Designing a minibinder against a Streptomyces GH3 family protein

An arginine projects from a helix at this site on a GH3 family domain-containing protein from Streptomyces melanogenes. Leucines and threonines share that helix, and a short strand and a charged loop lie nearby. All structures and effects on binding here are computed predictions, not measurements.

Target sequence: LSNTAGERLRDAHVLRALTTALAGGGLELRNTACRVRRDGRGTPAYEFALAPHTPWTDDETDRFLGRLDRALGDESPGYRRARAERRLGAPTALRLPADAFARDWQESVAGGIRPTQVKDRLFRQDPAQWRRLTGRTPE

Starting binder, 87 residues: MSEEERKYLKEYNYLAAFIKFFLQGYSDSISSEEVLESFSLKETRIMMDATKDLAEKEEDEVFKEMLEDFYEAAEKRYAELEKEEQQ

The predicted pose of the binder on its target:
Amino acid sequence: LSNTAGERLRDAHVLRALTTALAGGGLELRNTACRVRRDGRGTPAYEFALAPHTPWTDDETDRFLGRLDRALGDESPGYRRARAERRLGAPTALRLPADAFARDWQESVAGGIRPTQVKDRLFRQDPAQWRRLTGRTPE
Amino acid sequence: MSEEERKYLKEYNYLAAFIKFFLQGYSDSISSEEVLESFSLKETRIMMDATKDLAEKEEDEVFKEMLEDFYEAAEKRYAELEKEEQQ
């Protein structure tokens, strides 16, 4: 459960919303994770690290994010309210190579984490884990 | 095609896509039981139909087993929801 501004998003809410947003554009995604971005002056917002099988265009990404925002609100009334009341900003994306999650997994295992302890997690709020996955993307 | 059939196919296709997405990426970190809490009785029935169809066509034995395990979880959830509806 992720709750920064009253959205109370469960993993299932986000997975359902992602499925809706992908289907709406005929898009395929190999893997994704998200966190609440709180850096800077802006309102906090969900940031999604996206690893599509084939790179998405800027337009596809922007339309996907619009569909995702609506779908999250449909899944969670708290998310809809937080967005309407501007307690959360619109979701943003970091586009990653298709193998980014596989590479992150391999690096974790090489660093001594047992393979059975390494899991793909949807919510990745820990900054060190986010930096390993995304390669420290500019704001 | 009837309106009912069109609506069923739309929901079926959505839920089949959800099942594949969930099992491919997240089933190790989120239990099937937890994710099934977010679906209605009707949706759970459709998920059982879709999961059975996906498993019959699946060529990868590991993913096929994952589909079969999800089907069992969906069956249990369906029974729970039926019981709750009677109360």

That arginine is the target's Arg16, met in the starting model by binder Tyr14, Phe18, Ser38, Phe39 and Glu43. Binder Phe18, Phe21 and Tyr26 gather around target Leu15. Mutations always refer to the binder, and each variant is built on and compared with the current lead, initially the starting design.

Is predicted binding worse or better with F21M/I30M? Much worse. In the lead, Phe21 of the binder's first helix rests against target Leu15, Leu18 and Leu22, while Ile30, in the following loop, touches target Asp11. Flexible methionines may fill these places less snugly, but the variant has no reliable pose, and neither mutation can be singled out.

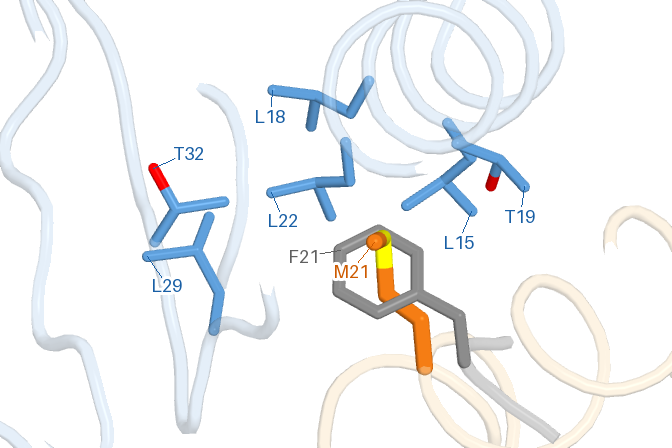
F21M near target Leu15, Leu18 and Leu22, with the old side chain gray, the new one orange and target residues blue. Here and below, any dashes link polar atoms that lie close in one sampled model; some don't hold up in repeat predictions, and the text doesn't count them.

How would you describe the predicted impact of S29D? Strongly negative, most likely. Ser29, at the end of the binder's first helix, hydrogen bonds to the backbone of target Asp120. Aspartate gives up that bond and lies against target Arg121, while binder Phe18 loses touch with target Thr19. The likely problem is that a carboxylate cannot donate a hydrogen bond as a hydroxyl can.

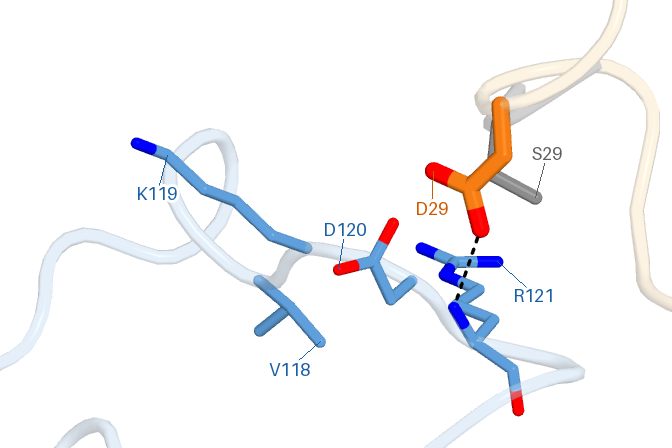
S29D beside target Lys119, Asp120 and Arg121.

Would ordering Y26D/S29P be expected to give a better binder? No, a far weaker one by prediction, with no dependable pose. Binder Tyr26 touches target Leu15 and Leu122 and hydrogen bonds to Asn31 and the Thr32 backbone. Aspartate lacks its ring and reach, while proline removes the Ser29 hydroxyl and may distort the helix end. Either could be responsible.

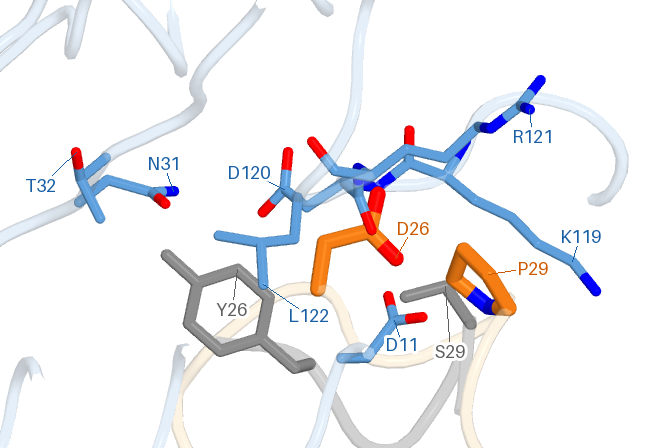
Y26D/S29P overlaid on the lead's pose, near target Asn31, Thr32, Asp120 and Leu122.

How does A17W/I30K alter the modelled interaction? It is greatly diminished, and the binder cannot be placed with confidence. Binder Ala17, in the first helix, only grazes target Thr19, so tryptophan may lack room. Lysine at 30 might seem a match for target Asp11, but it also removes a branched hydrophobic side chain. The pair cannot separate these effects.

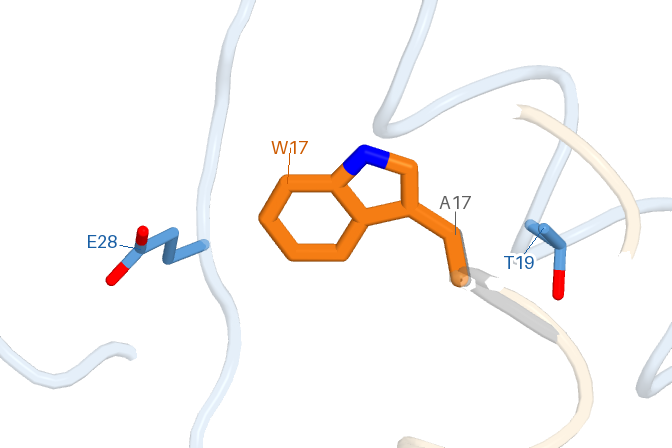
A17W overlaid on the lead's pose, near target Thr19 and Glu28.

Is F18Y/F39Y predicted to be the better binder? No, it is predicted to be far worse and finds no convincing pose. Binder Phe18 lies across target Leu15, Arg16 and Thr19, and loop residue Phe39 also leans on that arginine. Each mutation adds just a hydroxyl, which could be costly if buried without a hydrogen-bond partner.

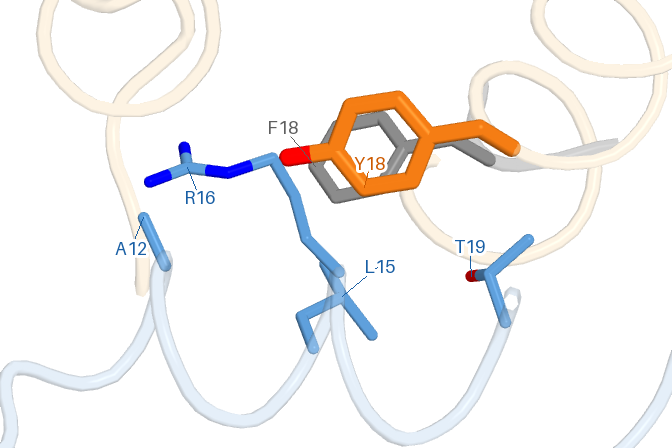
F18Y among target Ala12, Leu15, Arg16 and Thr19.

Does F21Y/S38R make predicted binding worse or better? Far worse, with no trustworthy pose. Tyrosine brings a polar group to the target leucines around binder Phe21. Ser38, in the binder's second helix, bonds through its backbone to target Arg16, so an arginine there could meet like charge. Both explanations are plausible, and neither is isolated.

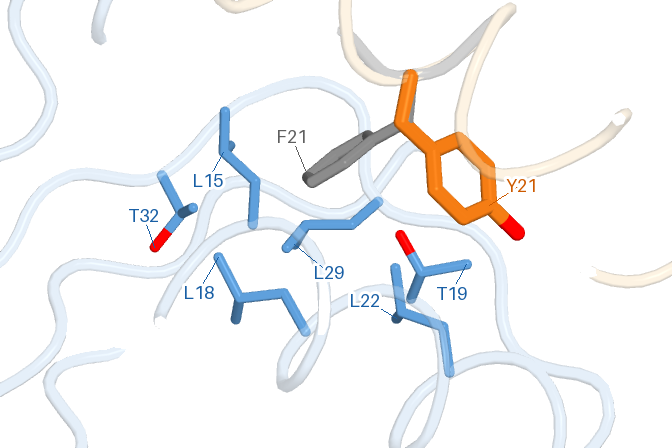
F21Y overlaid on the lead's pose, near target Leu15, Leu18 and Leu22.

What impact is G25R predicted to have? Positive, most likely. Gly25, in the binder's first helix, scarcely reaches target Asp120. Arginine extends to the target's strand, hydrogen bonding to the Arg30 backbone and resting against Asn31, although binder Val35 loses contact with target Ala12. The gain may come from the added reach, or from replacing a glycine that makes the helix less stable. G25R becomes the current lead.

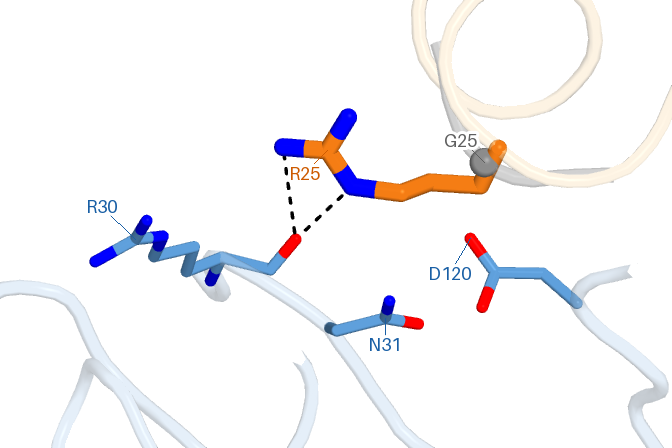
G25R with target Arg30, Asn31 and Asp120.

Should ordering I30R give a better binder, according to the prediction? No, a much worse one, without a credible pose. Binder Ile30 sits against target Asp11, yet offering that acid a positive partner does not help. This single mutation suggests that the loop position needs compact hydrophobic bulk more than a complementary charge.

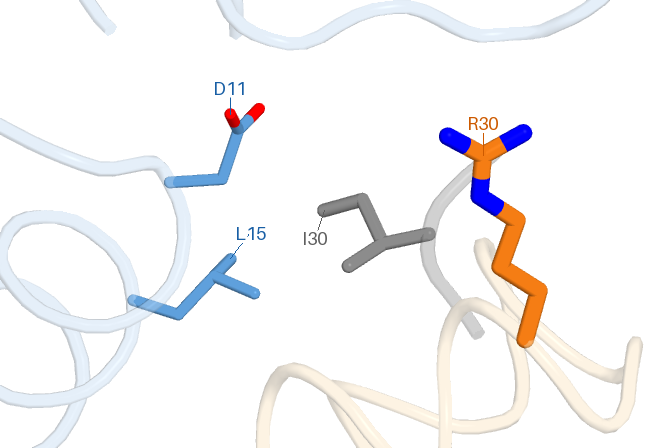
I30R overlaid on the lead's pose, near target Asp11 and Leu15.

What does F18I/E43D do to the computed interaction? It diminishes it sharply, leaving no reliable pose. Binder Phe18 covers target Leu15 and Arg16, and Glu43, in the third helix, forms a salt bridge with the same arginine. Both replacements keep the general chemistry but shorten the reach, and this variant alone cannot say which matters.

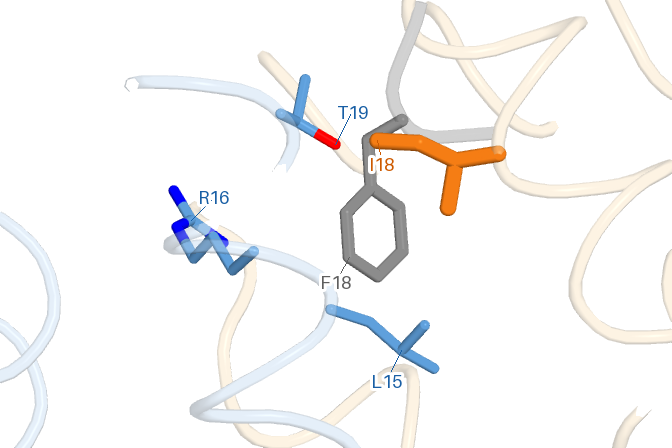
F18I beside target Leu15, Arg16 and Thr19.

Is S29K predicted to bind better than the current lead? No, far worse, and its placement is uncertain. Lysine replaces the small binder hydroxyl that bonds to the backbone of target Asp120. Since both charges have now fared badly here, the position probably calls for a small, neutral hydrogen-bond donor.

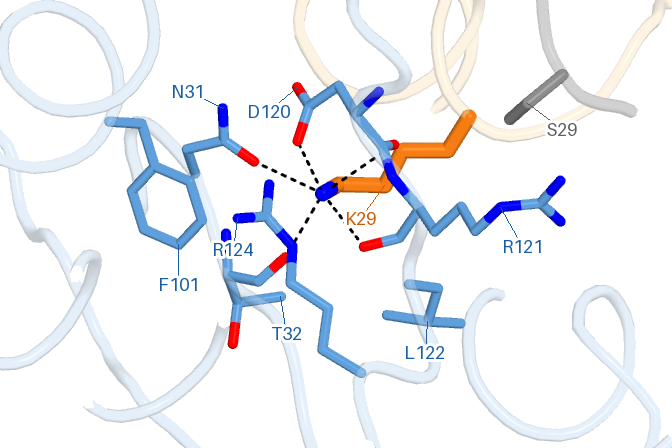
S29K near target Asp120, Arg121, Leu122 and Arg124.

Is binding expected to be worse or better with Y14W/S38V? Better. Tyr14, in the binder's first helix, touches target Thr19 and Thr20 and bonds to the Arg16 backbone. Tryptophan instead lies against Arg16 and Thr19 and hydrogen bonds to Thr20. Binder Val38 keeps the serine's backbone bond to target Arg16 and adds contact with Ala12, His13 and Arg16 itself. Broader nonpolar coverage of the target helix may explain the gain, though the credit is shared. Both mutations join the lead.

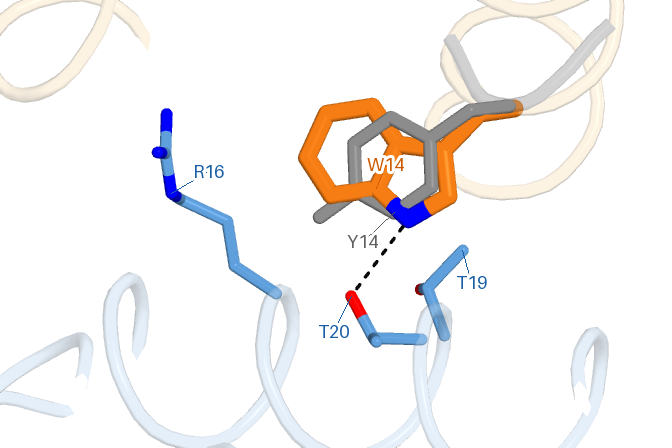
Y14W against target Arg16, Thr19 and Thr20.

How would you rate the computed impact of R25Q/E43N? Very negative, most likely. Binder Gln25 retains the bond to the target's Arg30 backbone and adds one to Asn31. Binder Tyr26 also gains a bond to Asn31 but loses touch with target Arg121. Neutral Asn43 gives up the salt bridge to target Arg16. Losing that negative charge is a possible cause, although the two mutations are not tested apart.

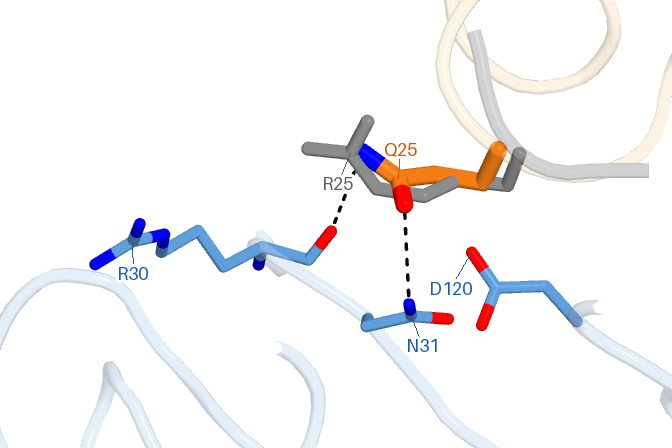
R25Q with target Arg30, Asn31 and Asp120.

Would an order for L15S/F22Y be expected to deliver a better binder? Yes, a better one by prediction. Both positions are in the binder's first helix: residue 15 has no lasting target contact before or after, and either ring at 22 only brushes target Leu15. These contacts do not explain the gain. The effect may be indirect, since binder Tyr26 gains a hydrogen bond to target Asn31 and binder Ile30 now reaches target Leu15. Both mutations are carried forward.

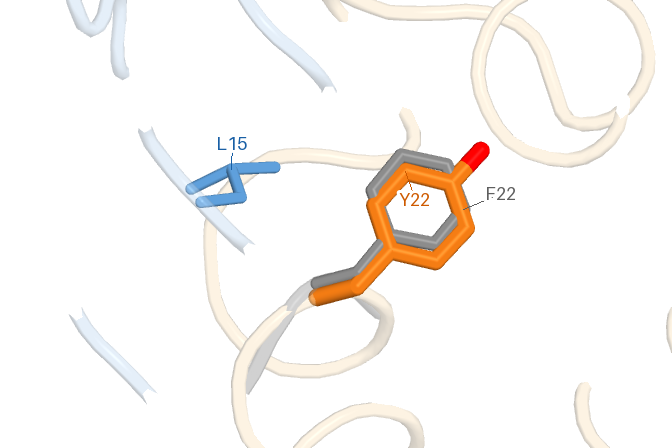
F22Y near target Leu15.

How does R25Y/V38Y change the predicted interaction? It is diminished. Binder Tyr25 keeps most of the arginine's contacts but loses the bond to the target's Leu29 backbone. Binder Tyr38 meets the same target residues as valine. Elsewhere, salt bridges disappear between binder Glu37 and target Arg10, and between binder Glu43 and target Arg16, hinting that the rings shift the fit. The current lead stays.

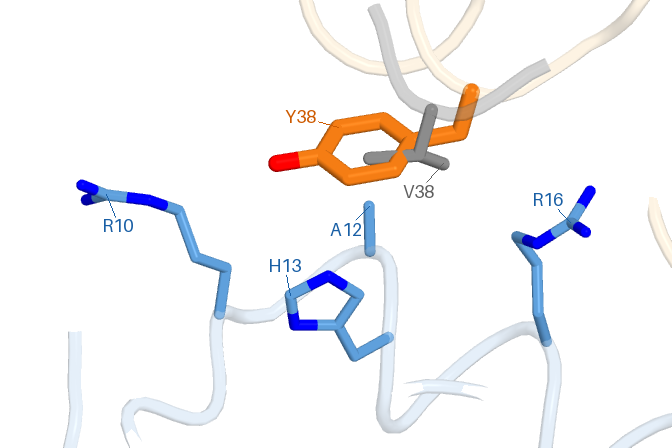
V38Y among target Arg10, Ala12, His13 and Arg16.

Is E43D predicted to be the better binder? No, it is predicted to be comparable, and is not kept. The shorter binder aspartate loses the salt bridge to target Arg16, so that bridge appears dispensable here, though a nearby negative charge may still help. This points toward F18I as the trouble in F18I/E43D, with the caution that the lead has since changed.

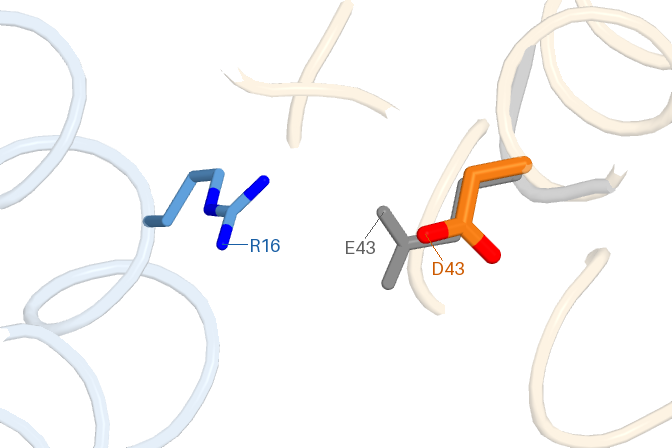
E43D near target Arg16.

Is modelled binding worse or better with R25S/I30L? Neither; it is about unchanged. Binder Ser25 gives up the bonds to the target's Leu29 and Arg30 backbone, and binder Tyr26 loses contact with target Asp120. Binder Leu30 stays against target Asp11 while trading Leu15 for Ala12. Unless leucine compensates, the arginine's contacts are not essential, which fits the idea that replacing glycine was part of the earlier gain. Neither mutation is kept.

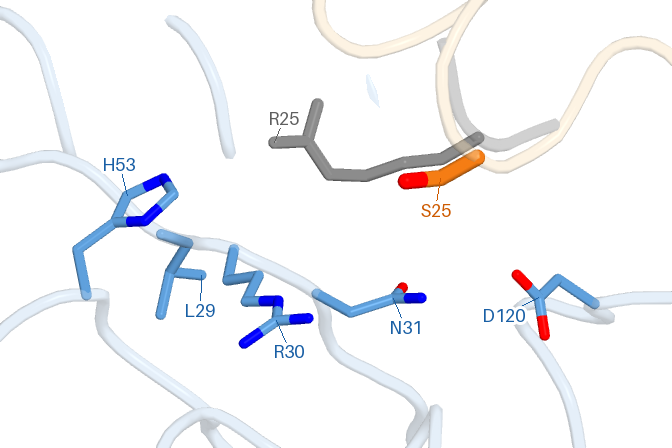
R25S near target Leu29, Arg30, Asn31 and Asp120.

What is the expected impact of F21L/Y26W? Negligible, most likely. Binder Leu21 only skims target Leu15 and Leu18, where phenylalanine sat closely. Binder Trp26 loses the tyrosine's hydrogen bonds and its contact with target Arg121, but lies against Leu15, Thr32, Asp120 and Leu122. Binder Asp28 also slips off target Lys119, and binder Val38 loses its backbone bond to target Arg16. A large ring at 26 may matter more than its hydrogen bonds, though the mutations could offset each other. The lead is unchanged.

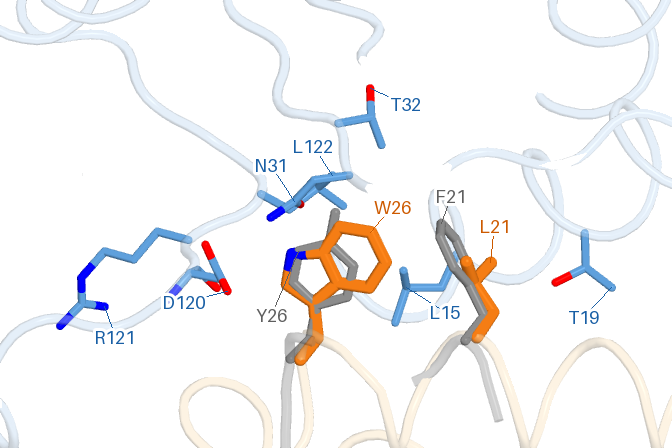
F21L/Y26W with target Leu15, Thr19, Thr32, Asp120 and Leu122.

The best design overall is Y14W/L15S/F22Y/G25R/S38V, predicted to bind far better than the start, with a confidently modelled interface.

Final binder: MSEEERKYLKEYNWSAAFIKFYLQRYSDSISSEEVLEVFSLKETRIMMDATKDLAEKEEDEVFKEMLEDFYEAAEKRYAELEKEEQQ

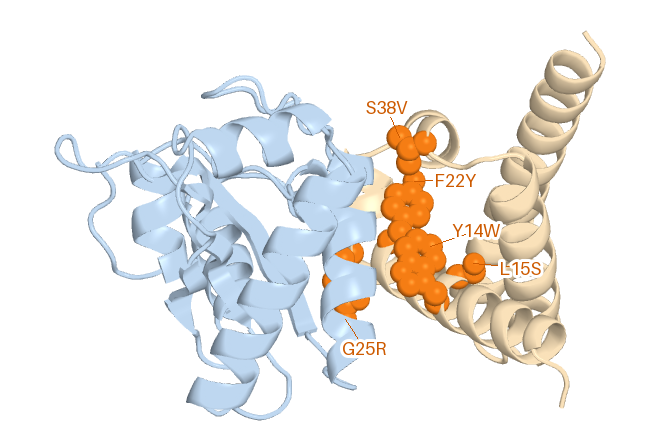
The final complex, with the target pale blue, the binder pale orange and side chains that differ from the start as orange spheres.

The predictions favor a binder that covers the target helix around Leu15 and Arg16 with nonpolar side chains: tryptophan at 14 together with valine at 38, phenylalanine at 18 and 39, and phenylalanine or possibly leucine at 21. Toward the target's strand and charged loop, they favor a large aromatic at binder position 26, serine at 29 for the backbone of target Asp120, and isoleucine or leucine at 30. Arginine beats glycine at 25, although serine seems tolerated alongside I30L. Either acid serves at 43, facing target Arg16, and L15S/F22Y helps as a pair from outside the main contacts.

The clearest things to avoid are either charge at binder position 29 and arginine at 30, however inviting the target's nearby charges look. With less certainty, because they come only in pairs, the predictions also disfavor added hydroxyls on the rings at 18, 21 and 39, a smaller residue at 18, aspartate at 26, bulk at 17 or 38, and loss of the negative charge at 43.